# A Leucine Among Lysines and Arginines: Worked Problems in Binding a LysR-Family Regulator

## The site and the starting design

The most distinctive feature of this site is a leucine on a target helix, a greasy patch with lysine and arginine for neighbours. The target is a LysR family transcriptional regulator from Ruegeria, of a family that binds DNA through a helix-turn-helix. Nothing here has been tested at the bench: the structures and the effects on binding are all computed by a model.

Target sequence: MENLDSDLLRTFVAVADAGSVTDGAARIHRSQSATSLQIKRLEAILGQPVFDRHGRGVVLSDTGRKLFPVAQEVTARLDAALREISQNTVRANCVWAYPTITGAPDLRRSLRPLPVNIRKSNWMSPAP

Starting binder, a minibinder of 83 residues: SDAELYKELMDILYENIDEMLEGEDDPENEKYMDKMMNMYDELKEEYEETGKIDPEALEEFKKLAKKYRKYRKKKKKEEKKNN

The predicted pose of the binder on its target:
Amino acid sequence: MENLDSDLLRTFVAVADAGSVTDGAARIHRSQSATSLQIKRLEAILGQPVFDRHGRGVVLSDTGRKLFPVAQEVTARLDAALREISQNTVRANCVWAYPTITGAPDLRRSLRPLPVNIRKSNWMSPAP
Amino acid sequence: SDAELYKELMDILYENIDEMLEGEDDPENEKYMDKMMNMYDELKEEYEETGKIDPEALEEFKKLAKKYRKYRKKKKKEEKKNN
């Protein structure tokens, strides 16, 4: 069973909110090429496009409209969970993301862990 | 036919997506990603507007994809030796 990776969902939400791949890529600090490839990967997993063309940008396709609220909720819950963990982790460990973990550097830190990353992820299993 | 050339264009890009994303942190991989996406987008846009694929442009894209695959094989061998 294919999993919808949280990076794919974040990219999808960013492009949808921005109305274009270019502006969406800027919001998530990725290149346009990587952003386009992530959208193409998401569409390959779903077997359907998630965007249609609209002028010089994009709008949600029918599949995109079904996915968008779910993608927003999932990514928002992941962000909230990371904020809670980082708040506690910061009090106990100054450089946490770093050896055993992953994620967004916004609230919790300087490295990547950045992503949940590692690629690995089972102890983070509620969120890919 | 032009439709077959378009399918070939898509197949080549899609078979390389995971590899390009895997190498995302490598600046040389980024250069390959940018070149391949630019050429892909130009050919796709031309096909959507005119129904045609320039065969010479597709051959250039195929050569770039081959060069990219050689680069990735070499890079992975270097990483394997250093592990």
């Amino acid at each position: 069973m294919e999993n919808l990776d949280s990076d794919l969902l974040r990219t999808f939400v960013a492009v949808a909110d921005a109305g274009s791949v270019t502006d969406g890529a800027a919001r998530i600090h990725r290149s346009q090429s990587a952003t386009s490839l992530q959208i193409k990967r998401l569409e390959a997993i779903l077997g359907q496009p998630v965007f249609d063309r609209h002028g010089r940008g994009v709008v949600l396709s029918d599949t995109g409209r079904k996915l968008f609220p779910v993608a927003q909720e999932v990514t928002a819950r992941l962000d909230a969970a990371l904020r809670e963990i980082s708040q506690n982790t910061v009090r106990a460990n100054c450089v946490w993301a770093y050896p055993t973990i992953t994620g967004a550097p916004d609230l919790r830190r300087s490295l990547r862990p950045l992503p949940v990353n590692i690629r690995k992820s089972n102890w983070m299993s509620p969120a890919p | 036919s032009d439709a077959e050339l378009y399918k070939e264009l898509m197949d080549i890009l899609y078979e390389n997506i995971d590899e390009m994303l895997e190498g995302e942190d490598d600046p040389e991989n980024e250069k390959y990603m940018d070149k391949m996406m630019n050429m892909y987008d130009e050919l796709k846009e031309e096909y959507e507007e005119t129904g045609k694929i320039d065969p010479e442009a597709l051959e250039e894209f195929k050569k770039l994809a081959k060069k990219y695959r050689k680069y990735r094989k070499k890079k992975k061998k270097e990483e394997k030796k250093n592990n």

The leucine is target L37. In the starting model, binder residues L13, I17, M20 and L21 on helix 1, and M33 and M37 on helix 2, all pack on it. Charge works around the edge: binder D18 pairs with target R41, and binder E24 with target R30. Each mutant below is compared with the working design, the best predicted binder so far.

## Helix 1 beside K40, R41 and A44

Does Y14M, made together with E19D, favour binding or disfavour it?

Prediction: Favours it; the mutant is expected to bind better, and both mutations enter the working design. Binder Y14 packs on target K40 and A44, while M14 packs on R41 and A44. Position 19 has no steady target contact before or after. Elsewhere, binder E24 gains hydrogen bonds to S31, and E30 shifts its hydrogen bond from S31 to S33. Methionine's flexible, greasy chain probably suits A44 and the carbon chain of R41, though the pair is not separated.

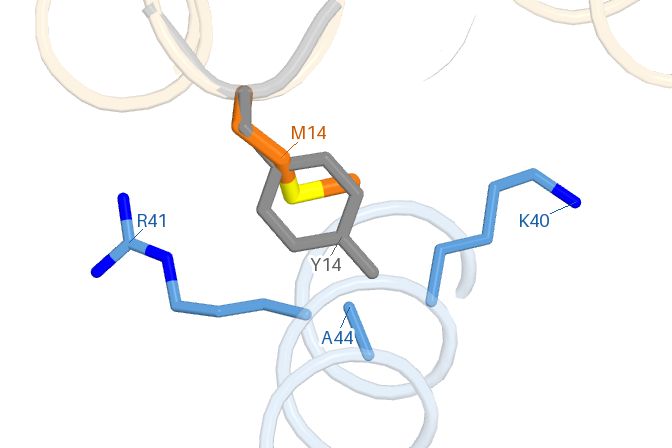
Y14M, with the old binder laid onto the new pose: old side chain gray, new one orange, target residues K40, R41 and A44 blue. The close-ups each come from a single predicted structure, whose polar contacts are dashed; the description keeps to bonds found in a majority of the models.

Is it correct to say that the mutant with I17S and E42K outperforms the working design in binding the target?

Prediction: Correct; it is modelled as the better binder, and both mutations are kept. Binder I17 packs on target L37 and R41, and the smaller S17 still does. Binder L21 now packs on R41 as well. Residue 42, on helix 2, has no steady target contact in either form. Serine's polarity may be at ease beside charged R41, but the contacts explain the gain only in part.

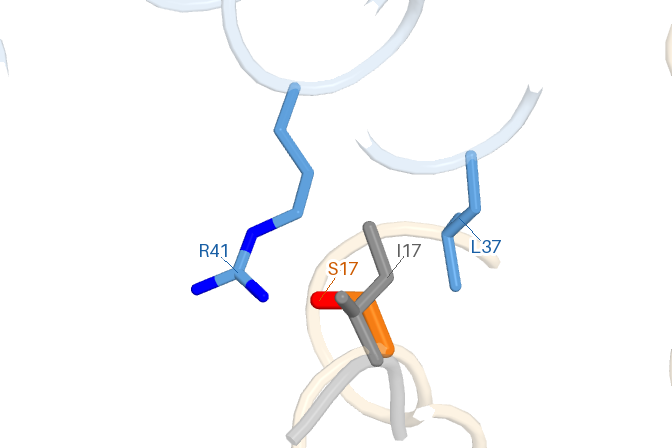
I17S, shown with target residues L37 and R41.

## Helix 2 over S33, S36 and L37

Is the M37W mutant a poorer binder of the target than the working design?

Prediction: Yes, a poorer binder, so the working design keeps M37. Both side chains pack on target S33, S36, L37 and K40, so the loss shows up elsewhere. Binder M14 no longer packs on A44, E24 loses its hydrogen bonds to S31, and binder K44 comes close to R53, which has the same charge. A likely reading is that tryptophan's bulk disturbs the neighbouring contacts.

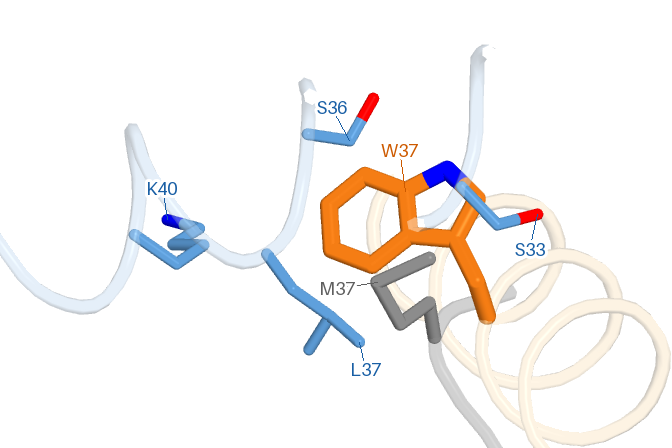
M37W, shown with target residues S33, S36, L37 and K40.

## From L37 to the R53 edge

Is the mutant with L13Y and E45R a stronger binder?

Prediction: No, it is a much weaker binder, and neither mutation is carried forward. Binder L13 packs on target L37, and Y13 packs on both L37 and K40. Position 45, on helix 2, has no steady contact either way. Binder M33 loses its packing on A34, while S17 gains a hydrogen bond to R41 and D41 packs on K40. These contacts do not account for so large a drop. Placing a positive arginine on a binder that faces lysines and arginines may contribute, but the two mutations cannot be told apart.

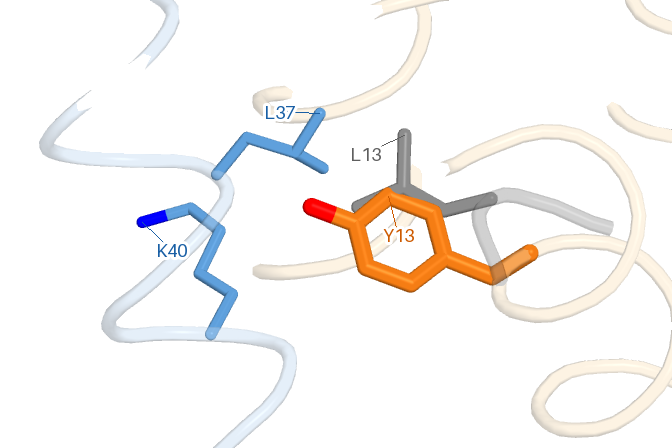
L13Y, shown with target residues L37 and K40.

Does K44E favour binding or disfavour it?

Prediction: Favours it, and E44 joins the working design. Binder K44, on helix 2, only just reaches target E43; E44 forms a salt bridge with K40. Binder E48 also gains a salt bridge with R53, while E24 gives up its contacts with S31. The simplest inference is charge: an acid suits this basic stretch of the target better than a lysine does.

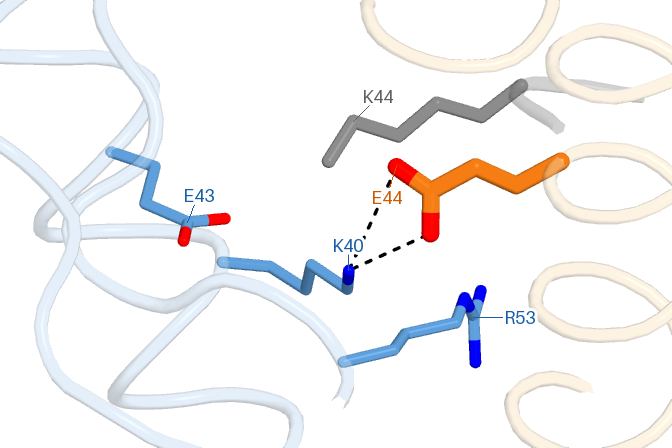
K44E, shown with target residues K40, E43 and R53.

Is it correct to say that the mutant with Y6F and E45D outperforms the working design?

Prediction: Incorrect; performance is on par, and the working design is unchanged. Binder residue 6, on helix 1, has no steady target contact as tyrosine or phenylalanine. E45 hardly touches target R53, whereas D45 forms a salt bridge with it, and E48 loses its own. Swapping one acid for another leaves the charge facing R53 the same, which may be why little changes.

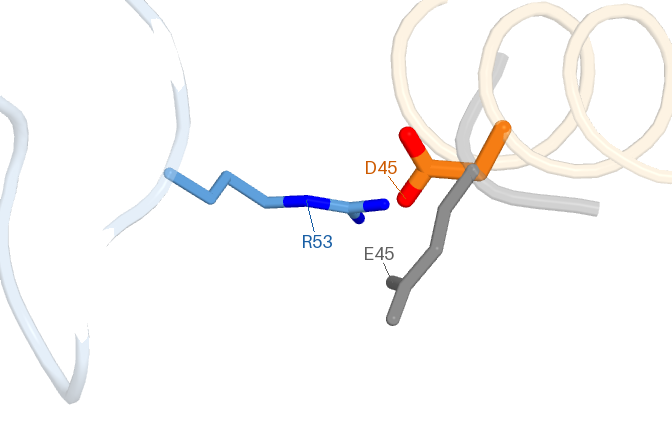
E45D, shown with target residue R53.

Is the L13G mutant a poorer binder than the working design?

Prediction: Yes, far poorer, and L13 stays. This mutation is made alone, so the loss belongs to it. Binder L13 packs on target L37 and K40; G13 has no side chain and makes no steady contact. Binder M37 gains packing on K40, and D41 gains a salt bridge with it, but neither makes up the difference. The likely cause is the loss of greasy cover over L37.

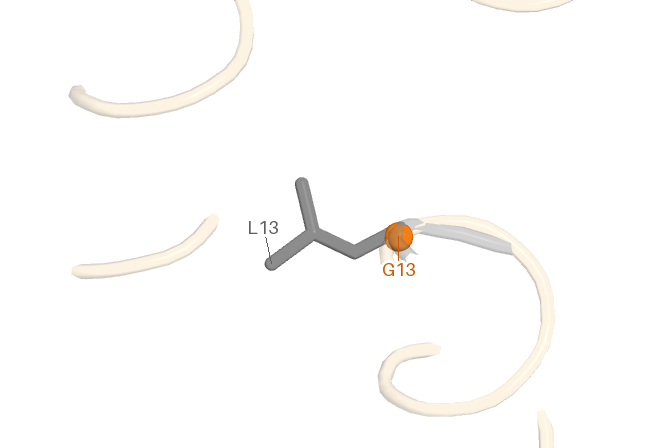
L13G, with the old binder laid onto the new pose; no target residue is close enough to be drawn.

Is the mutant with E45D and K80A a stronger binder?

Prediction: No, it binds about as well, and the working design stands. D45 again forms a salt bridge with target R53 where E45 barely reached it. Residue 80, on helix 3, has no steady target contact before or after. This time no loss appears at E48, so even an added bridge brings no predicted gain. As before, the charge at position 45 has not changed.

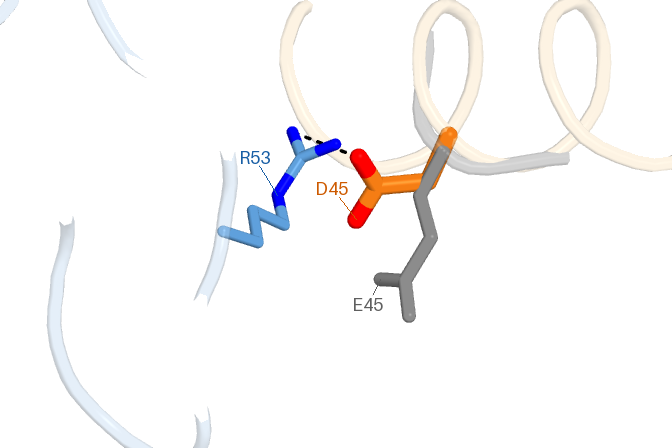
E45D, in the mutant that also carries K80A, shown with target residue R53.

## Helix 3, away from the target

Does E59K favour binding or disfavour it?

Prediction: Neither, it seems, and E59 remains in the working design. Residue 59 sits on helix 3 and has no steady target contact as glutamate or as lysine. Even a full reversal of charge probably matters little this far from the target.

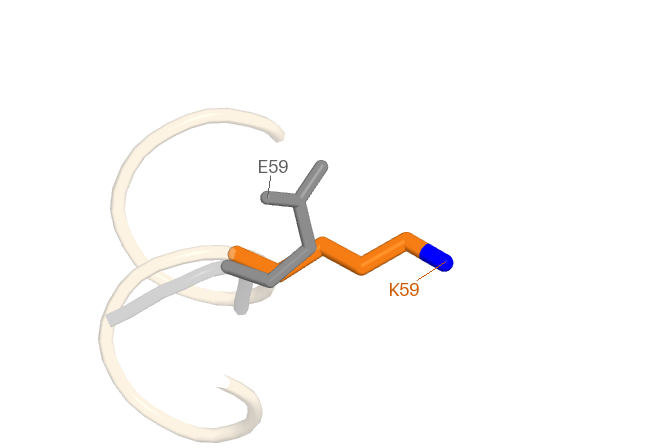
E59K; no target residue is close enough to be drawn.

## Helix 2, from M37 to L41 and the E24 loop

Is it correct to say that the mutant with M37Y and E45W outperforms the working design?

Prediction: Incorrect; it underperforms, and both mutations are dropped. Binder M37 packs on target S33, S36 and L37, but Y37 packs on S36 and K40. Residue 45 barely touches R53 in either form. Binder D41 gains a salt bridge with R53, while L13 loses its packing on K40 and E48 its bridge to R53. A stiff aromatic ring may fit here less well than methionine, as with tryptophan, though E45W could share the blame.

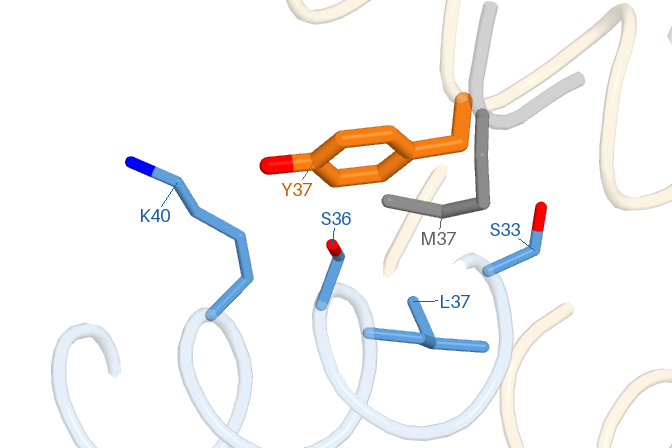
M37Y, shown with target residues S33, S36, L37 and K40.

Is the mutant with M37A and Y40H a poorer binder?

Prediction: Yes, a far poorer one, and the working design is left alone. Binder A37 has no steady target contact, so the packing on S33, S36 and L37 is gone. H40 still packs on target K40 and adds a hydrogen bond to it, and binder D41 gains a salt bridge with K40. Alanine is probably too short to cover L37, but Y40H was made at the same time and cannot be cleared.

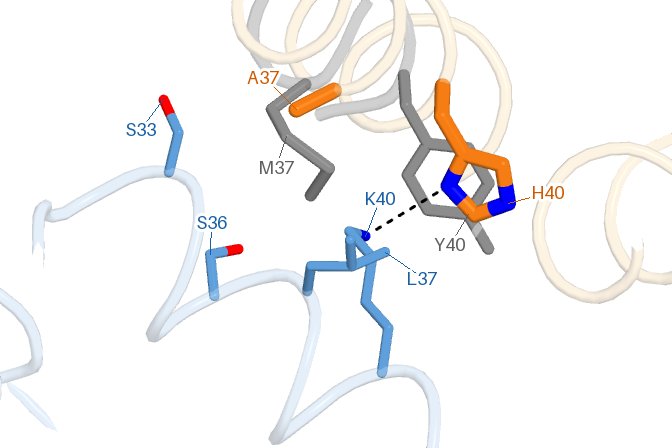
M37A and Y40H, shown with target residues S33, S36, L37 and K40.

Is the mutant with N38D and D41L a stronger binder?

Prediction: Yes, stronger, and both mutations enter the working design. Binder residue 38 has no steady target contact before or after. Residue 41 just brushes target S36 and K40, as aspartate and as leucine alike. The contacts therefore do not explain the gain, nor say which mutation matters.

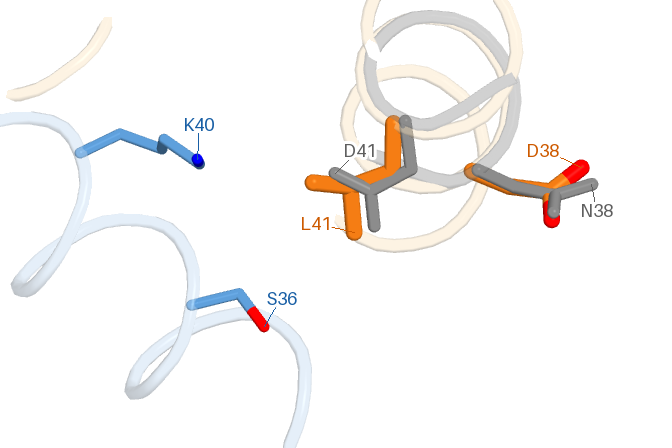
N38D and D41L, shown with target residues S36 and K40.

Does E24M, made together with M37L, favour binding or disfavour it?

Prediction: Disfavours it strongly, and neither mutation is kept. Binder E24, in the loop between helices 1 and 2, has a salt bridge with target R30 and packs on A34; M24 barely touches either. At position 37, methionine packs on S33, S36 and L37, but the new leucine packs only on L37. Neutral methionine cannot replace the charge pairing with R30, a likely part of the loss, though the share of each mutation is unknown.

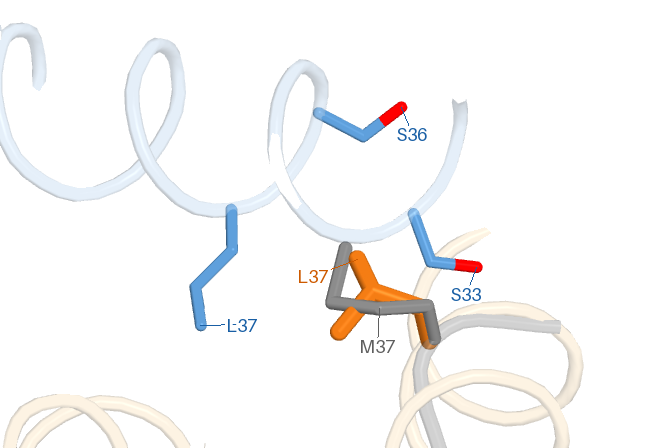
M37L, shown with target residues S33, S36 and L37.

## The outer positions and the rim

Is it correct to say that the mutant with D11E and Y71W outperforms the working design?

Prediction: Incorrect; performance is on par, and the working design stays. Residue 11 is on helix 1 and residue 71 on helix 3, and neither has a steady target contact in either form. Both swaps are also mild, acid for acid and aromatic for aromatic, which fits the flat result.

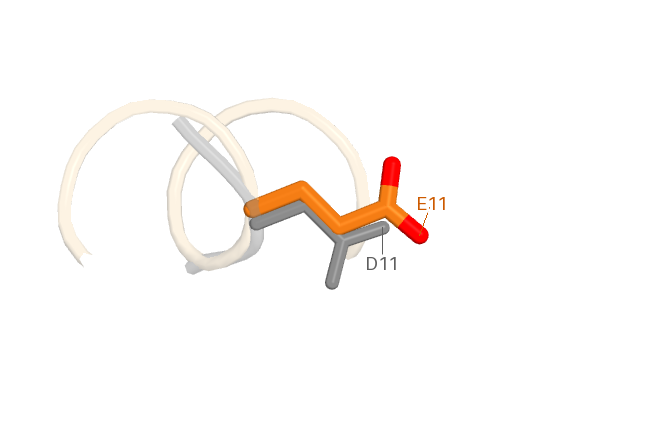
D11E; no target residue is close enough to be drawn.

Is the mutant with M10Q and M20L a poorer binder than the working design?

Prediction: No, an equivalent binder, and nothing is carried forward. Residue 10 has no steady target contact as methionine or glutamine. Residue 20 packs on target L37 both ways. One greasy side chain probably serves about as well as the other there.

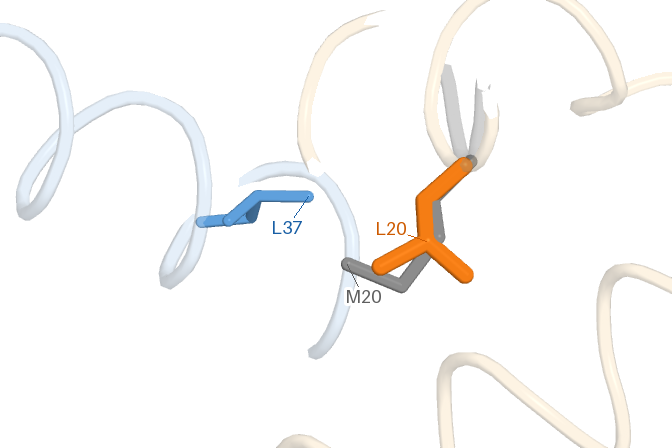
M20L, shown with target residue L37.

Is the mutant with E30N and L41F a stronger binder?

Prediction: No, it binds about as well, so E30 and L41 stay. Binder E30 barely touches target S31, and N30 loses even that. L41 only brushes S36 and K40, while the larger F41 packs on both. The added packing brings no net gain, and with two mutations together, a small benefit and a small cost could be cancelling out.

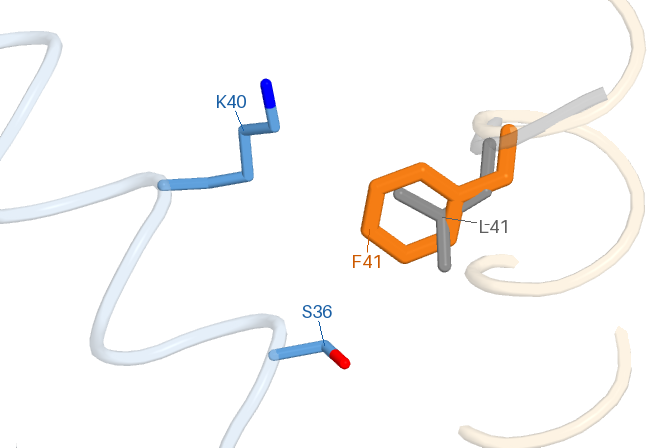
L41F, shown with target residues S36 and K40.

## What this target wants from a binder

The best design overall is the one carrying Y14M, E19D, I17S, E42K, K44E, N38D and D41L. It is predicted to bind far better than the starting design, and its modelled interface is confident.

Final binder: SDAELYKELMDILMENSDDMLEGEDDPENEKYMDKMMDMYLKLEEEYEETGKIDPEALEEFKKLAKKYRKYRKKKKKEEKKNN

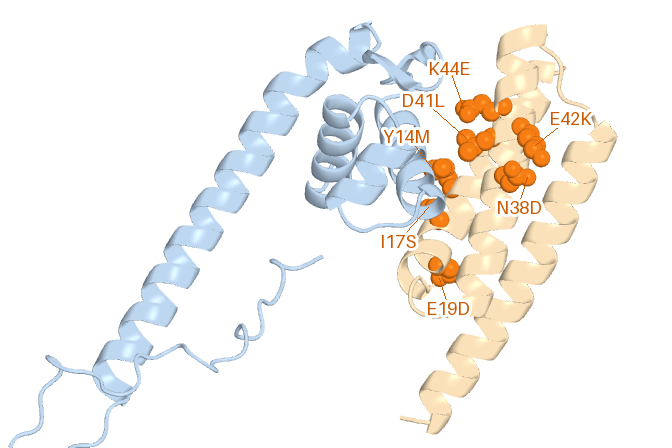
The whole final complex, target pale blue and binder pale orange, with the side chains that differ from the start as orange spheres.

The predictions favour greasy side chains over target L37. At position 13 they favour leucine: glycine alone is far worse, and tyrosine also fails, though alongside E45R. At position 37 they favour methionine. Tryptophan alone is worse, and tyrosine, alanine and leucine all appear in weaker mutants, each with a second mutation. Position 20 seems to accept methionine or leucine.

Around that core, they favour acids facing the target's basic residues. K44E, tested alone, supports a glutamate near K40. D18 with R41, E24 with R30 and E48 with R53 follow the same logic, but only E24 was mutated, and not alone. An extra salt bridge is no guarantee: E45D gains one with R53 and stays level.

Methionine at 14 and serine at 17 look favourable near R41, each with the doubt of a partner mutation. Positions without target contact, such as 59, appear tolerant. What to avoid is a bare or shortened side chain over L37, a bulky ring at position 37, and, more tentatively, added positive charge facing K40, R41 and R53.